The starting design was an antibody Fv directed at an IS3/IS911 family transposase from Shewanella, possibly just one domain of that protein.

Target sequence: MSLKKSHKSYPQTFKNEAVLMVLEQGNSVADAAESLGVSTSQLYNWKVKHEALQQGIILEESEHDNLKQCR

Starting design: VH: QVQLQQSGAEVKKPGESLKISCKGSGYDFTSYQLGWVRQMPGKGLEWMGIIFLKIGQIRYSPSFQGQVTISADKSISTAYMQWSSLKASDTAMYYCARADKGSYYDGGSGSDWYFDIWGQGTMVTVSS VL: DIQMTQSPSTLSASVGDRVTITCRASQSDYDMLAWYQQKPGKAPKLLIYQTSTLQSGVPSRFSGSESGTEFTLTISSLQPDDFATYYCQQNDFFIFTFGQGTKLEIK

Structure prediction before any mutation:
Amino acid sequence: MSLKKSHKSYPQTFKNEAVLMVLEQGNSVADAAESLGVSTSQLYNWKVKHEALQQGIILEESEHDNLKQCR
Amino acid sequence: QVQLQQSGAEVKKPGESLKISCKGSGYDFTSYQLGWVRQMPGKGLEWMGIIFLKIGQIRYSPSFQGQVTISADKSISTAYMQWSSLKASDTAMYYCARADKGSYYDGGSGSDWYFDIWGQGTMVTVSS
Amino acid sequence: DIQMTQSPSTLSASVGDRVTITCRASQSDYDMLAWYQQKPGKAPKLLIYQTSTLQSGVPSRFSGSESGTEFTLTISSLQPDDFATYYCQQNDFFIFTFGQGTKLEIK
């Protein structure tokens, strides 16, 4: 299960933007997930991870994705 | 019947403001996203921006960031595009289009959005 | 951002011909694409989404396929109603990109 199917996972830039849509206007995770076509549990997990990274609690899972998406 | 009805054609002078509208009917307006597309005379389609109606989030094409303002009034199922100061180069056809996603999130790489319903277009002419 | 290169810019063909229009994406990670038809003075109309799925009401002579970053719209037997401009479209979640268009003209 280590290899991503072409449609199984989202790029880190997508996850970051999805979390920002929740945080920027205080929208519920459920409403944002519905709008973006992702599961509520996925978006919630991305939000939790994003908040932990902002606080320096965990290391980014893939720093290559972040550098690649920095434009 | 699902449709998007746009406001009528506009003839304007450079420097004037303008707000054009797109009204959705026959569907749950906030359950879908709404995009705006420019087509300059004799040219192709250019994506300008999108509004995620349920959450009020707006994303612009880099080419149009700061050039236009997208907004909506959900109580009347209507989205808007607005210029504060029109230029002659803004002369174009402007479409609104409903965006839908073809599959669940685990089938998406972020590239499975498409515009399934289009408004009839609003022609904007800006001339001295 | 996704860069889309659509070819040819103009295609001349006769009724009954099999025609192919190609759209090449700049990145291989994006494997879903939509095709639109636009007639003069009209709004674009969705033909195909998710690379190969026909929109309701679209004739079965239209088909879509992919190989890597290359996407193809095929009309198996061209009809008079098919003379129009065709656009491909992809998106990187928030950023949508259209191809430059292919004008399909009567020969």
């Amino acid at each position: 299960m280590s290899l991503k199917k072409s449609h199984k996972s989202y790029p880190q830039t997508f996850k970051n933007e999805a979390v920002l849509m929740v945080l920027e206007q205080g929208n519920s995770v459920a409403d944002a997930a519905e709008s973006l076509g992702v599961s509520t549990s996925q978006l919630y997990n991305w939000k939790v991870k994003h908040e932990a990274l902002q606080q320096g609690i965990i290391l980014e899972e893939s720093e290559h994705d972040n550098l690649k998406q920095c434009r | 019947q699902v449709q998007l009805q746009q406001s009528g054609a506009e003839v304007k002078k450079p420097g004037e403001s303008l707000k054009i509208s797109c009204k959705g009917s026959g569907y749950d307006f906030t359950s879908y996203q709404l995009g705006w597309v420019r087509q300059m005379p004799g040219k192709g389609l250019e994506w300008m921006g999108i509004i995620f109606l349920k959450i009020g989030q707006i994303r612009y094409s880099p080419s149009f960031q700061g050039q236009v303002t997208i907004s909506a009034d959900k109580s009347i199922s209507t989205a808007y595009m607005q210029w504060s100061s029109l230029k002659a180069s803004d002369t174009a056809m402007y479409y609104c289009a409903r965006a839908d996603k073809g599959s669940y999130y685990d089938g998406g790489s972020g590239s499975d959005w498409y515009f399934d319903i289009w408004g009839q277009g609003t022609m904007v002419t800006v001339s001295s | 951002d996704i860069q889309m290169t659509q070819s040819p810019s103009t295609l001349s063909a006769s009724v009954g011909d099999r025609v192919t229009i190609t759209c090449r994406a700049s990145q291989s990670d994006y494997d879903m694409l939509a095709w639109y038809q636009q007639k003069p003075g009209k709004a674009p109309k969705l033909l195909i989404y998710q690379t190969s799925t026909l929109q309701s009401g679209v004739p079965s002579r239209f088909s879509g396929s992919e190989s890597g970053t290359e996407f193809t719209l095929t009309i198996s037997s061209l009809q008079p109603d098919d003379f129009a401009t065709y656009y491909c479209q992809q998106n990187d979640f928030f950023i949508f990109t259209f191809g430059q268009g292919t004008k399909l003209e009567i020969k």

Antibody residues carry the prefix H: or L: for the heavy or light chain and are numbered sequentially along each chain, while residues without a prefix belong to the target. All the structures and outcomes described here were computed, and none was measured.

The Fv sat mainly against a helical surface of the target. In CDR-H2, H:Phe52 and H:Ile55 covered Met21 and Ser35, flanked by salt bridges from H:Lys54 to Glu34 and from H:Arg59 to Glu17. H:Trp113 rested on Leu36, and other CDR-H3 residues reached Tyr10 and the loop from Gly37 to Ser39. CDR-L3 supplied L:Phe93 against Phe14, and L:Phe94 against Glu17, Met21 and Leu36. Each mutant was compared with the parent sequence, meaning the best design up to that point.

The first mutant changed H:Gly56 to Ser, at a CDR-H2 position that only grazed Gln25. It was predicted to bind better and became the parent sequence. Serine touched Gln25 just as lightly, and the gains lay elsewhere: the H:Gly108 backbone hydrogen-bonded to Tyr10, while L:Asp31 met Lys5 and the framework residue L:Glu66 formed a salt bridge with it. Serine may have restricted the loop's flexibility, but its own contacts did not explain the result.

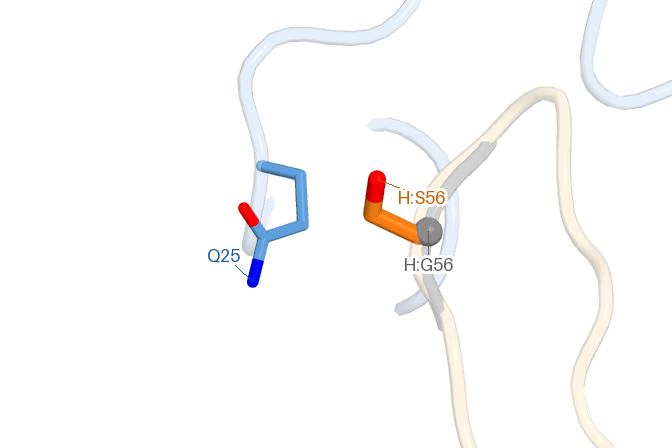
H:Gly56 to Ser beside Gln25, with the old side chain in gray, the new one in orange and the target's residues in blue. Each close-up shows one of several predicted models, with close polar atoms joined by dashes; the description keeps to bonds found in a majority of the models.

The next mutant combined H:Tyr104 to Pro, H:Gly110 to Tyr and H:Trp113 to Phe in CDR-H3 with L:Tyr30 to Gly in CDR-L1. H:Tyr104 had lain against Val38 and Ser39, and H:Trp113 against Leu36, whereas H:Gly110 had only brushed Tyr10 and L:Tyr30 only brushed Lys8. The model made this combination more likely to bind, so all four mutations were carried forward. The Fv settled into a different position, with H:Tyr110 against Lys8 and H:Phe113 still on Leu36. H:Pro104 had no lasting contact, and L:Gly30 skimmed Lys5. The H:Ser109 backbone also bonded to Tyr10, and L:Phe93 reached Pro11. A closer fit to the target's N-terminal loop may have helped, though no single mutation could be credited.

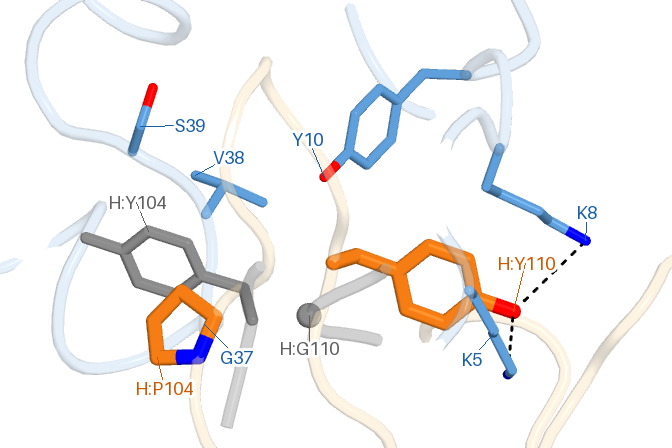
H:Gly110 to Tyr and H:Tyr104 to Pro, with Lys5, Lys8, Tyr10 and the Gly37 to Ser39 loop.

Changing H:Phe52 to Val tested the CDR-H2 ring that lay across Met21, Ser35 and Leu36. This mutant was expected to be a far weaker binder and was dropped. The model could no longer place the Fv on the target with any confidence. Valine is also hydrophobic, but it is short and branched, and probably could not fill the space that the ring had occupied between methionine and leucine.

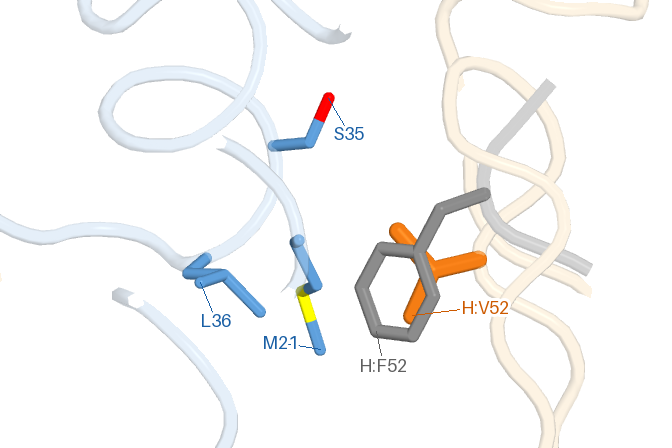
H:Phe52 to Val, with Met21, Ser35 and Leu36.

H:Tyr105 to Phe was then paired with L:Gln50 to Gly. The CDR-H3 tyrosine had leaned on Lys5 and hydrogen-bonded to its backbone, while the CDR-L2 glutamine had no regular partner on the target. Predicted binding was about the same, and the parent sequence stayed. Neither new residue held a contact. L:Asp31 lost its salt bridge with Lys8, but the L:Asp29 backbone gained a hydrogen bond to that lysine, perhaps an even exchange.

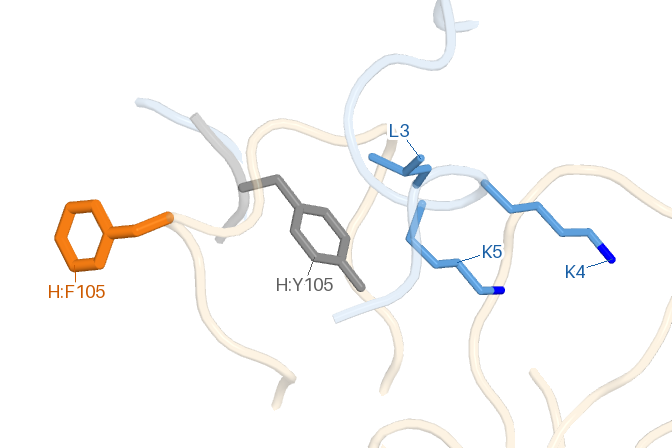
H:Tyr105 to Phe, with Leu3, Lys4 and Lys5.

Another mutant carried H:Gly108 to Lys, H:Ser111 to Thr, H:Phe113 to Pro and L:Asp29 to Ser. H:Gly108 had been loosely in touch with Lys8, Tyr10 and Gln42, and H:Ser111 with Gly37. H:Phe113 had covered Leu36, and L:Asp29 had formed a salt bridge with Lys8. The set was predicted to bind worse and was not kept. The Fv moved, leaving H:Thr111 and H:Pro113 without stable contacts, H:Lys108 just reaching Ser9 and L:Ser29 just reaching Lys8. H:Tyr110 traded Lys8 for Phe14, and H:Lys101 lost a hydrogen bond to the Glu34 backbone. Removing the ring from Leu36 and the acid from Lys8 were both plausible costs, but they could not be separated.

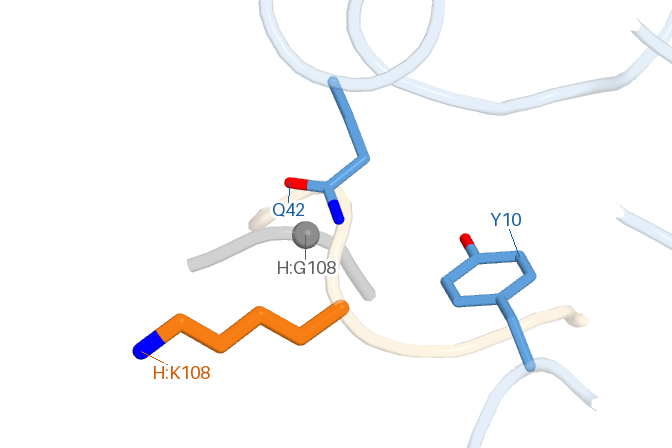
H:Gly108 to Lys, with Tyr10 and Gln42.

H:Lys101 to Ala shortened the CDR-H3 side chain that had run past Gly37 and bonded to the Glu34 backbone. By the model, this mutant was less likely to bind, and the lysine was retained. Alanine made only faint contact with Gly37. H:Arg59 also came off Met21, although H:Gln33 and H:Gln57 gained contacts with Ser35 and Gln25. Backbone carbonyls near the end of a helix often lack partners, and lysine probably served as a long-reaching donor, a role that a methyl group cannot play.

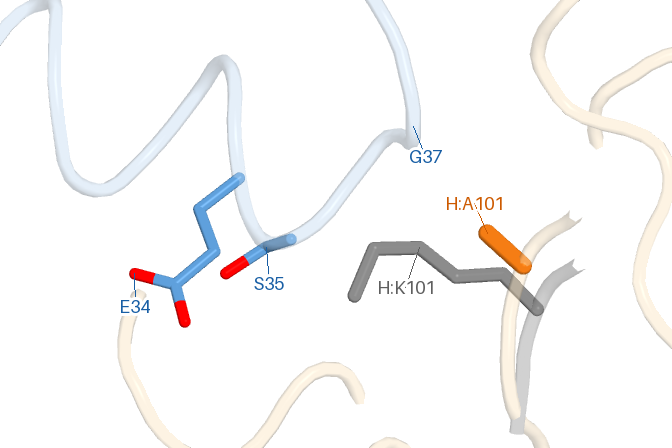
H:Lys101 to Ala, with Glu34, Ser35 and Gly37.

With H:Lys54 to Glu, the charge was reversed on a CDR-H2 residue that had lain against Asp31 and paired with Glu34. The prediction was for much worse binding, so the parent sequence stood. The glutamate placed its negative charge close to Asp31, and repulsion from this acidic face of the helix was the likely penalty. H:Lys101 picked up a salt bridge to Glu34, which evidently did not compensate.

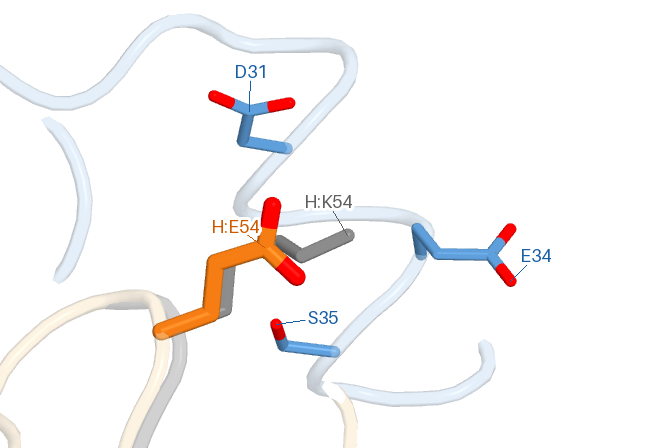
H:Lys54 to Glu, with Asp31, Glu34 and Ser35.

H:Gly108 to Asn and H:Ser109 to Val came together with L:Asp31 to Phe and L:Phe93 to Tyr. The glycine had hovered by Lys8, Tyr10 and Gln42, and the serine's backbone had bonded to Tyr10. L:Asp31 had paired with Lys8, and L:Phe93 had spanned Lys8, Tyr10, Pro11 and Phe14. This mutant was expected to be neither a stronger nor a weaker binder and was set aside. H:Asn108 found no partner, H:Val109 grazed Gly37 and L:Phe31 grazed Lys8, while L:Tyr93 kept Pro11 and Phe14. The lost polar bonds may have been worth little, since solvent competes for exposed groups.

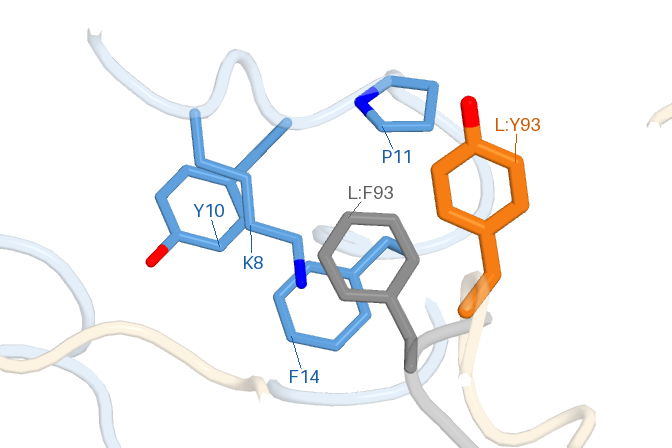
L:Phe93 to Tyr, with Lys8, Tyr10, Pro11 and Phe14.

The following mutant joined H:Gln57 to Gly and H:Arg59 to Tyr in CDR-H2 with H:Gly108 to Met and H:Ser109 to Met. H:Gln57 and H:Arg59 had both touched Met21, and the arginine had also formed the salt bridge with Glu17. H:Gly108 had its light contacts around Tyr10, and H:Ser109 its backbone bond to that residue. A weaker binder was predicted, and none of these mutations was adopted. H:Met108 reached His7, and H:Met109 kept the backbone bond while covering Gly37 to Ser39. H:Tyr59 offered Glu17 a neutral hydrogen bond in place of the charge pair. H:Gly57 hardly reached Met21, and H:Phe52 and L:Phe94 lost it too. Uncovering that methionine may have outweighed the new loop contacts.

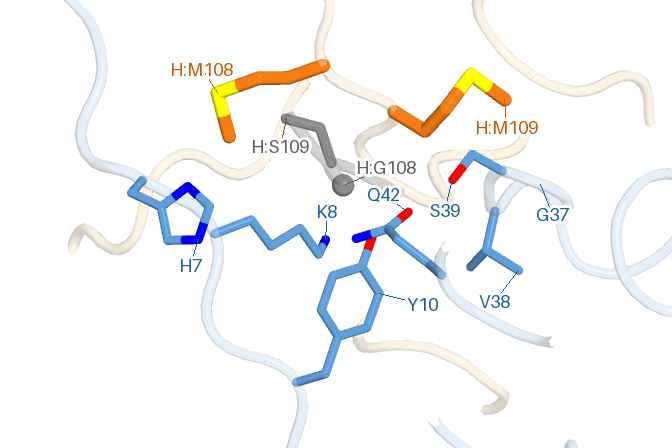
H:Ser109 to Met and H:Gly108 to Met, with His7, Lys8, Tyr10, Gly37 to Ser39 and Gln42.

H:Phe113 to Tyr and L:Phe93 to Tyr added hydroxyls to the ring on Leu36 and to the ring spanning Lys8, Tyr10, Pro11 and Phe14. The model found this pair about as likely to bind as the parent sequence, which remained in place. With the Fv somewhat repositioned, H:Tyr113 stayed on Leu36 and hydrogen-bonded to the backbones of Ser35 and Leu36. L:Tyr93 again kept only Pro11 and Phe14. The gain and loss may have cancelled, or the rings may simply have mattered more than their hydroxyls.

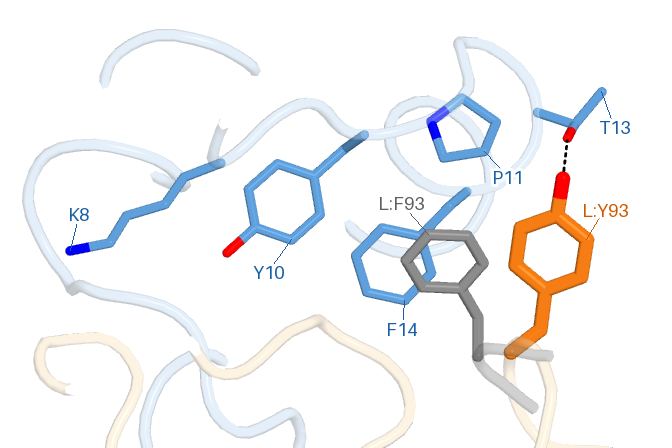
L:Phe93 to Tyr, with Lys8, Tyr10, Pro11, Thr13 and Phe14.

H:Tyr105 to Phe was next made alone, again altering the residue that had touched Lys5 and bonded to its backbone. No real change in binding was predicted, and the tyrosine stayed. This time the phenylalanine lay against Lys5 and Ser6. Together with the earlier paired mutant, this suggested that the tyrosine's hydrogen bond contributed little.

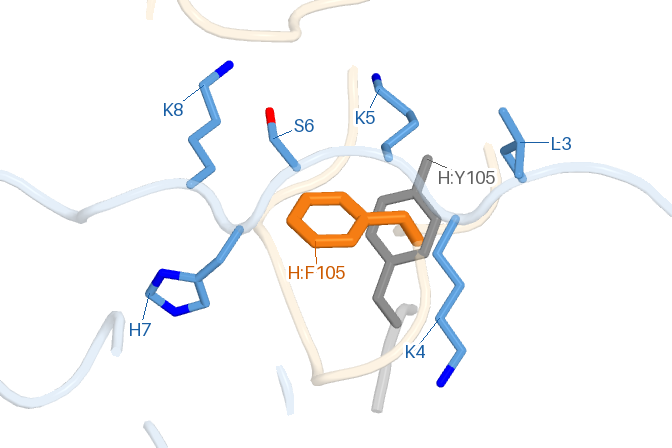
H:Tyr105 to Phe, with the target's Leu3 to Lys8 segment.

A further mutant comprised H:Lys54 to Arg, H:Ser56 to Thr, H:Ser111 to Leu and L:Gly30 to His. The lysine had contacted Asp31 and paired with Glu34, while the three small residues had only skimmed Gln25, Gly37 and Lys5, respectively. It came out as less likely to bind in the model and was discarded. H:Arg54 switched the salt bridge to Asp31, H:Thr56 still skimmed Gln25, and L:His30 made no lasting contact. H:Leu111 reached Phe14 and Leu36, but H:Ser109 lost its bond to Tyr10 and H:Tyr110 left Lys8. H:Arg59 also gave up close contact with Glu17 and paired with Glu24. The bulkier leucine may have displaced CDR-H3, although any of the mutations could have contributed.

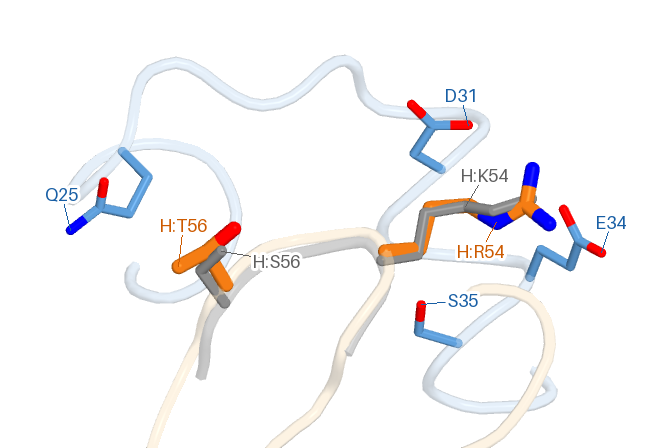
H:Lys54 to Arg and H:Ser56 to Thr, with Gln25, Asp31, Glu34 and Ser35.

H:Gln33 to Asn in CDR-H1 was combined with L:Asn91 to Asp in CDR-L3. In the parent sequence, the glutamine had only brushed Ser35, and the asparagine had no consistent contact. This mutant was expected to be a stronger binder and became the new parent sequence. H:Asn33 hydrogen-bonded to the Ser35 backbone, and the L:Asp91 backbone bonded to Lys8. H:Asp112 gained a salt bridge with Lys8 and H:Phe113 reached Gly37, while H:Arg59 and L:Phe94 lost some contact around Glu17. The shorter amide may have lined up better with Ser35, and extra negative charge may have helped hold Lys8, but neither mutation was tested alone.

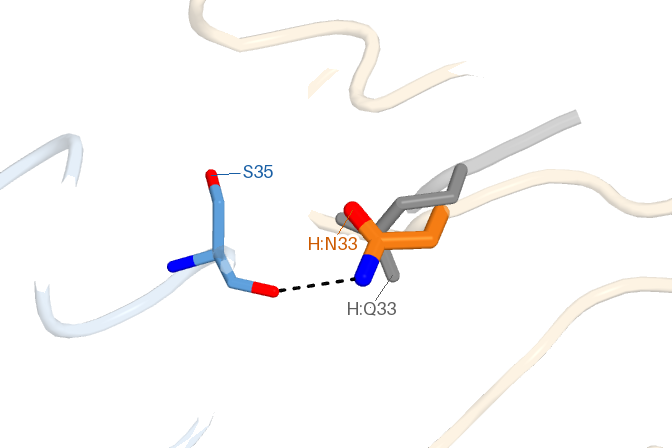
H:Gln33 to Asn, with Ser35.

H:Tyr110 to His replaced the CDR-H3 ring lying against Lys8 and Tyr10. Binding was predicted to improve, and the histidine was carried forward. It kept both contacts and added a hydrogen bond to Tyr10. H:Asp106 also closed on His7 and Lys8, bonding to the Lys8 backbone. The smaller, polar ring probably supplied a well-placed bonding group while letting the two loops approach each other.

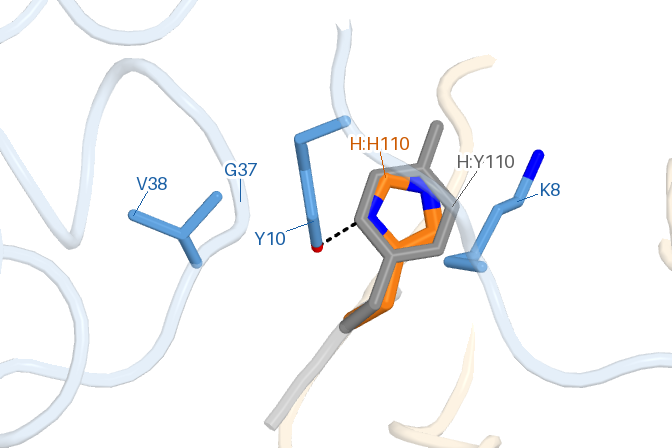
H:Tyr110 to His, with Lys8, Tyr10, Gly37 and Val38.

H:Asn33 to Asp and H:Gln57 to Gly altered the amide bonded to the Ser35 backbone and the side chain resting on Met21. The model rated this mutant far less likely to bind, and it was rejected. H:Asp33 scarcely reached Ser35, and H:Gly57 only grazed Met21 and Gln25. H:Asp106 lost its hold on His7 and Lys8, though L:Phe93 gained Ser9. Aspartate cannot normally donate a hydrogen bond to a backbone carbonyl, and glycine left Met21 less covered, so either or both could have been responsible.

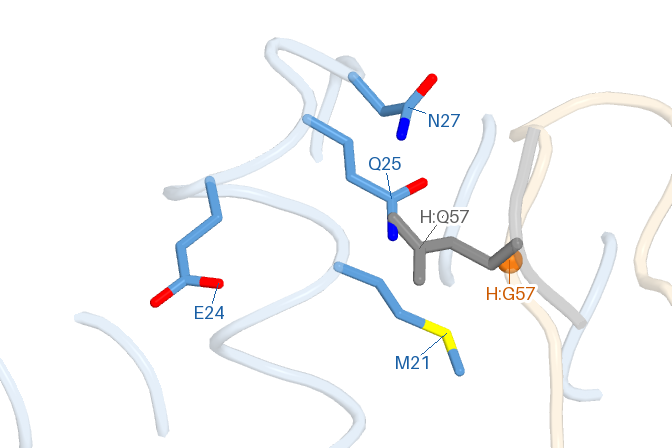
H:Gln57 to Gly, with Met21, Glu24, Gln25 and Asn27.

The best design overall was therefore the one that introduced H:His110. Relative to the start, it carried H:Gln33 to Asn, H:Gly56 to Ser, H:Tyr104 to Pro, H:Gly110 to His, H:Trp113 to Phe, L:Tyr30 to Gly and L:Asn91 to Asp. It was predicted to bind far better than the starting design, with moderate confidence in the modelled interface.

Final design: VH: QVQLQQSGAEVKKPGESLKISCKGSGYDFTSYNLGWVRQMPGKGLEWMGIIFLKISQIRYSPSFQGQVTISADKSISTAYMQWSSLKASDTAMYYCARADKGSPYDGGSHSDFYFDIWGQGTMVTVSS VL: DIQMTQSPSTLSASVGDRVTITCRASQSDGDMLAWYQQKPGKAPKLLIYQTSTLQSGVPSRFSGSESGTEFTLTISSLQPDDFATYYCQQDDFFIFTFGQGTKLEIK

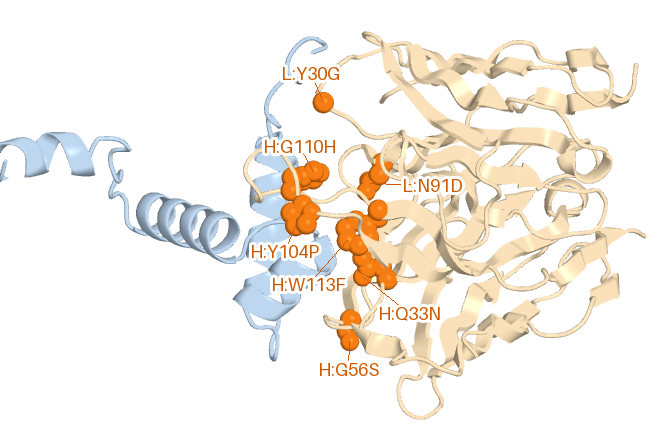
The whole final complex, with the target in pale blue, the binder in pale orange and the side chains that differ from the start as orange spheres.

The predictions favored a binder that covered the hydrophobic surface formed by Phe14, Met21 and Leu36. The clearest need was a large side chain at H:52, where phenylalanine was much preferred to valine. H:Ile55, H:Gln57 and the aromatic rings at H:113, L:93 and L:94 completed the cover. Around that core, the model favored lysine at H:54 facing Asp31 and Glu34, and a long donor at H:101 for the Glu34 backbone. The best design also kept H:Arg59 paired with Glu17 and used a short amide at H:33 for the Ser35 backbone. The lysine-rich N-terminal loop was met by histidine at H:110, which bonded to Tyr10, and by the acidic H:Asp106, L:Asp31 and L:Glu66. Individual polar bonds to that loop often seemed expendable, and H:105 accepted tyrosine or phenylalanine alike.

The predictions argued most directly against shrinking H:52 or H:101 and against placing an acid at H:54. Glycine at H:57, aspartate at H:33, proline at H:113 and larger side chains at H:111 were also suspect, although each appeared only alongside other mutations.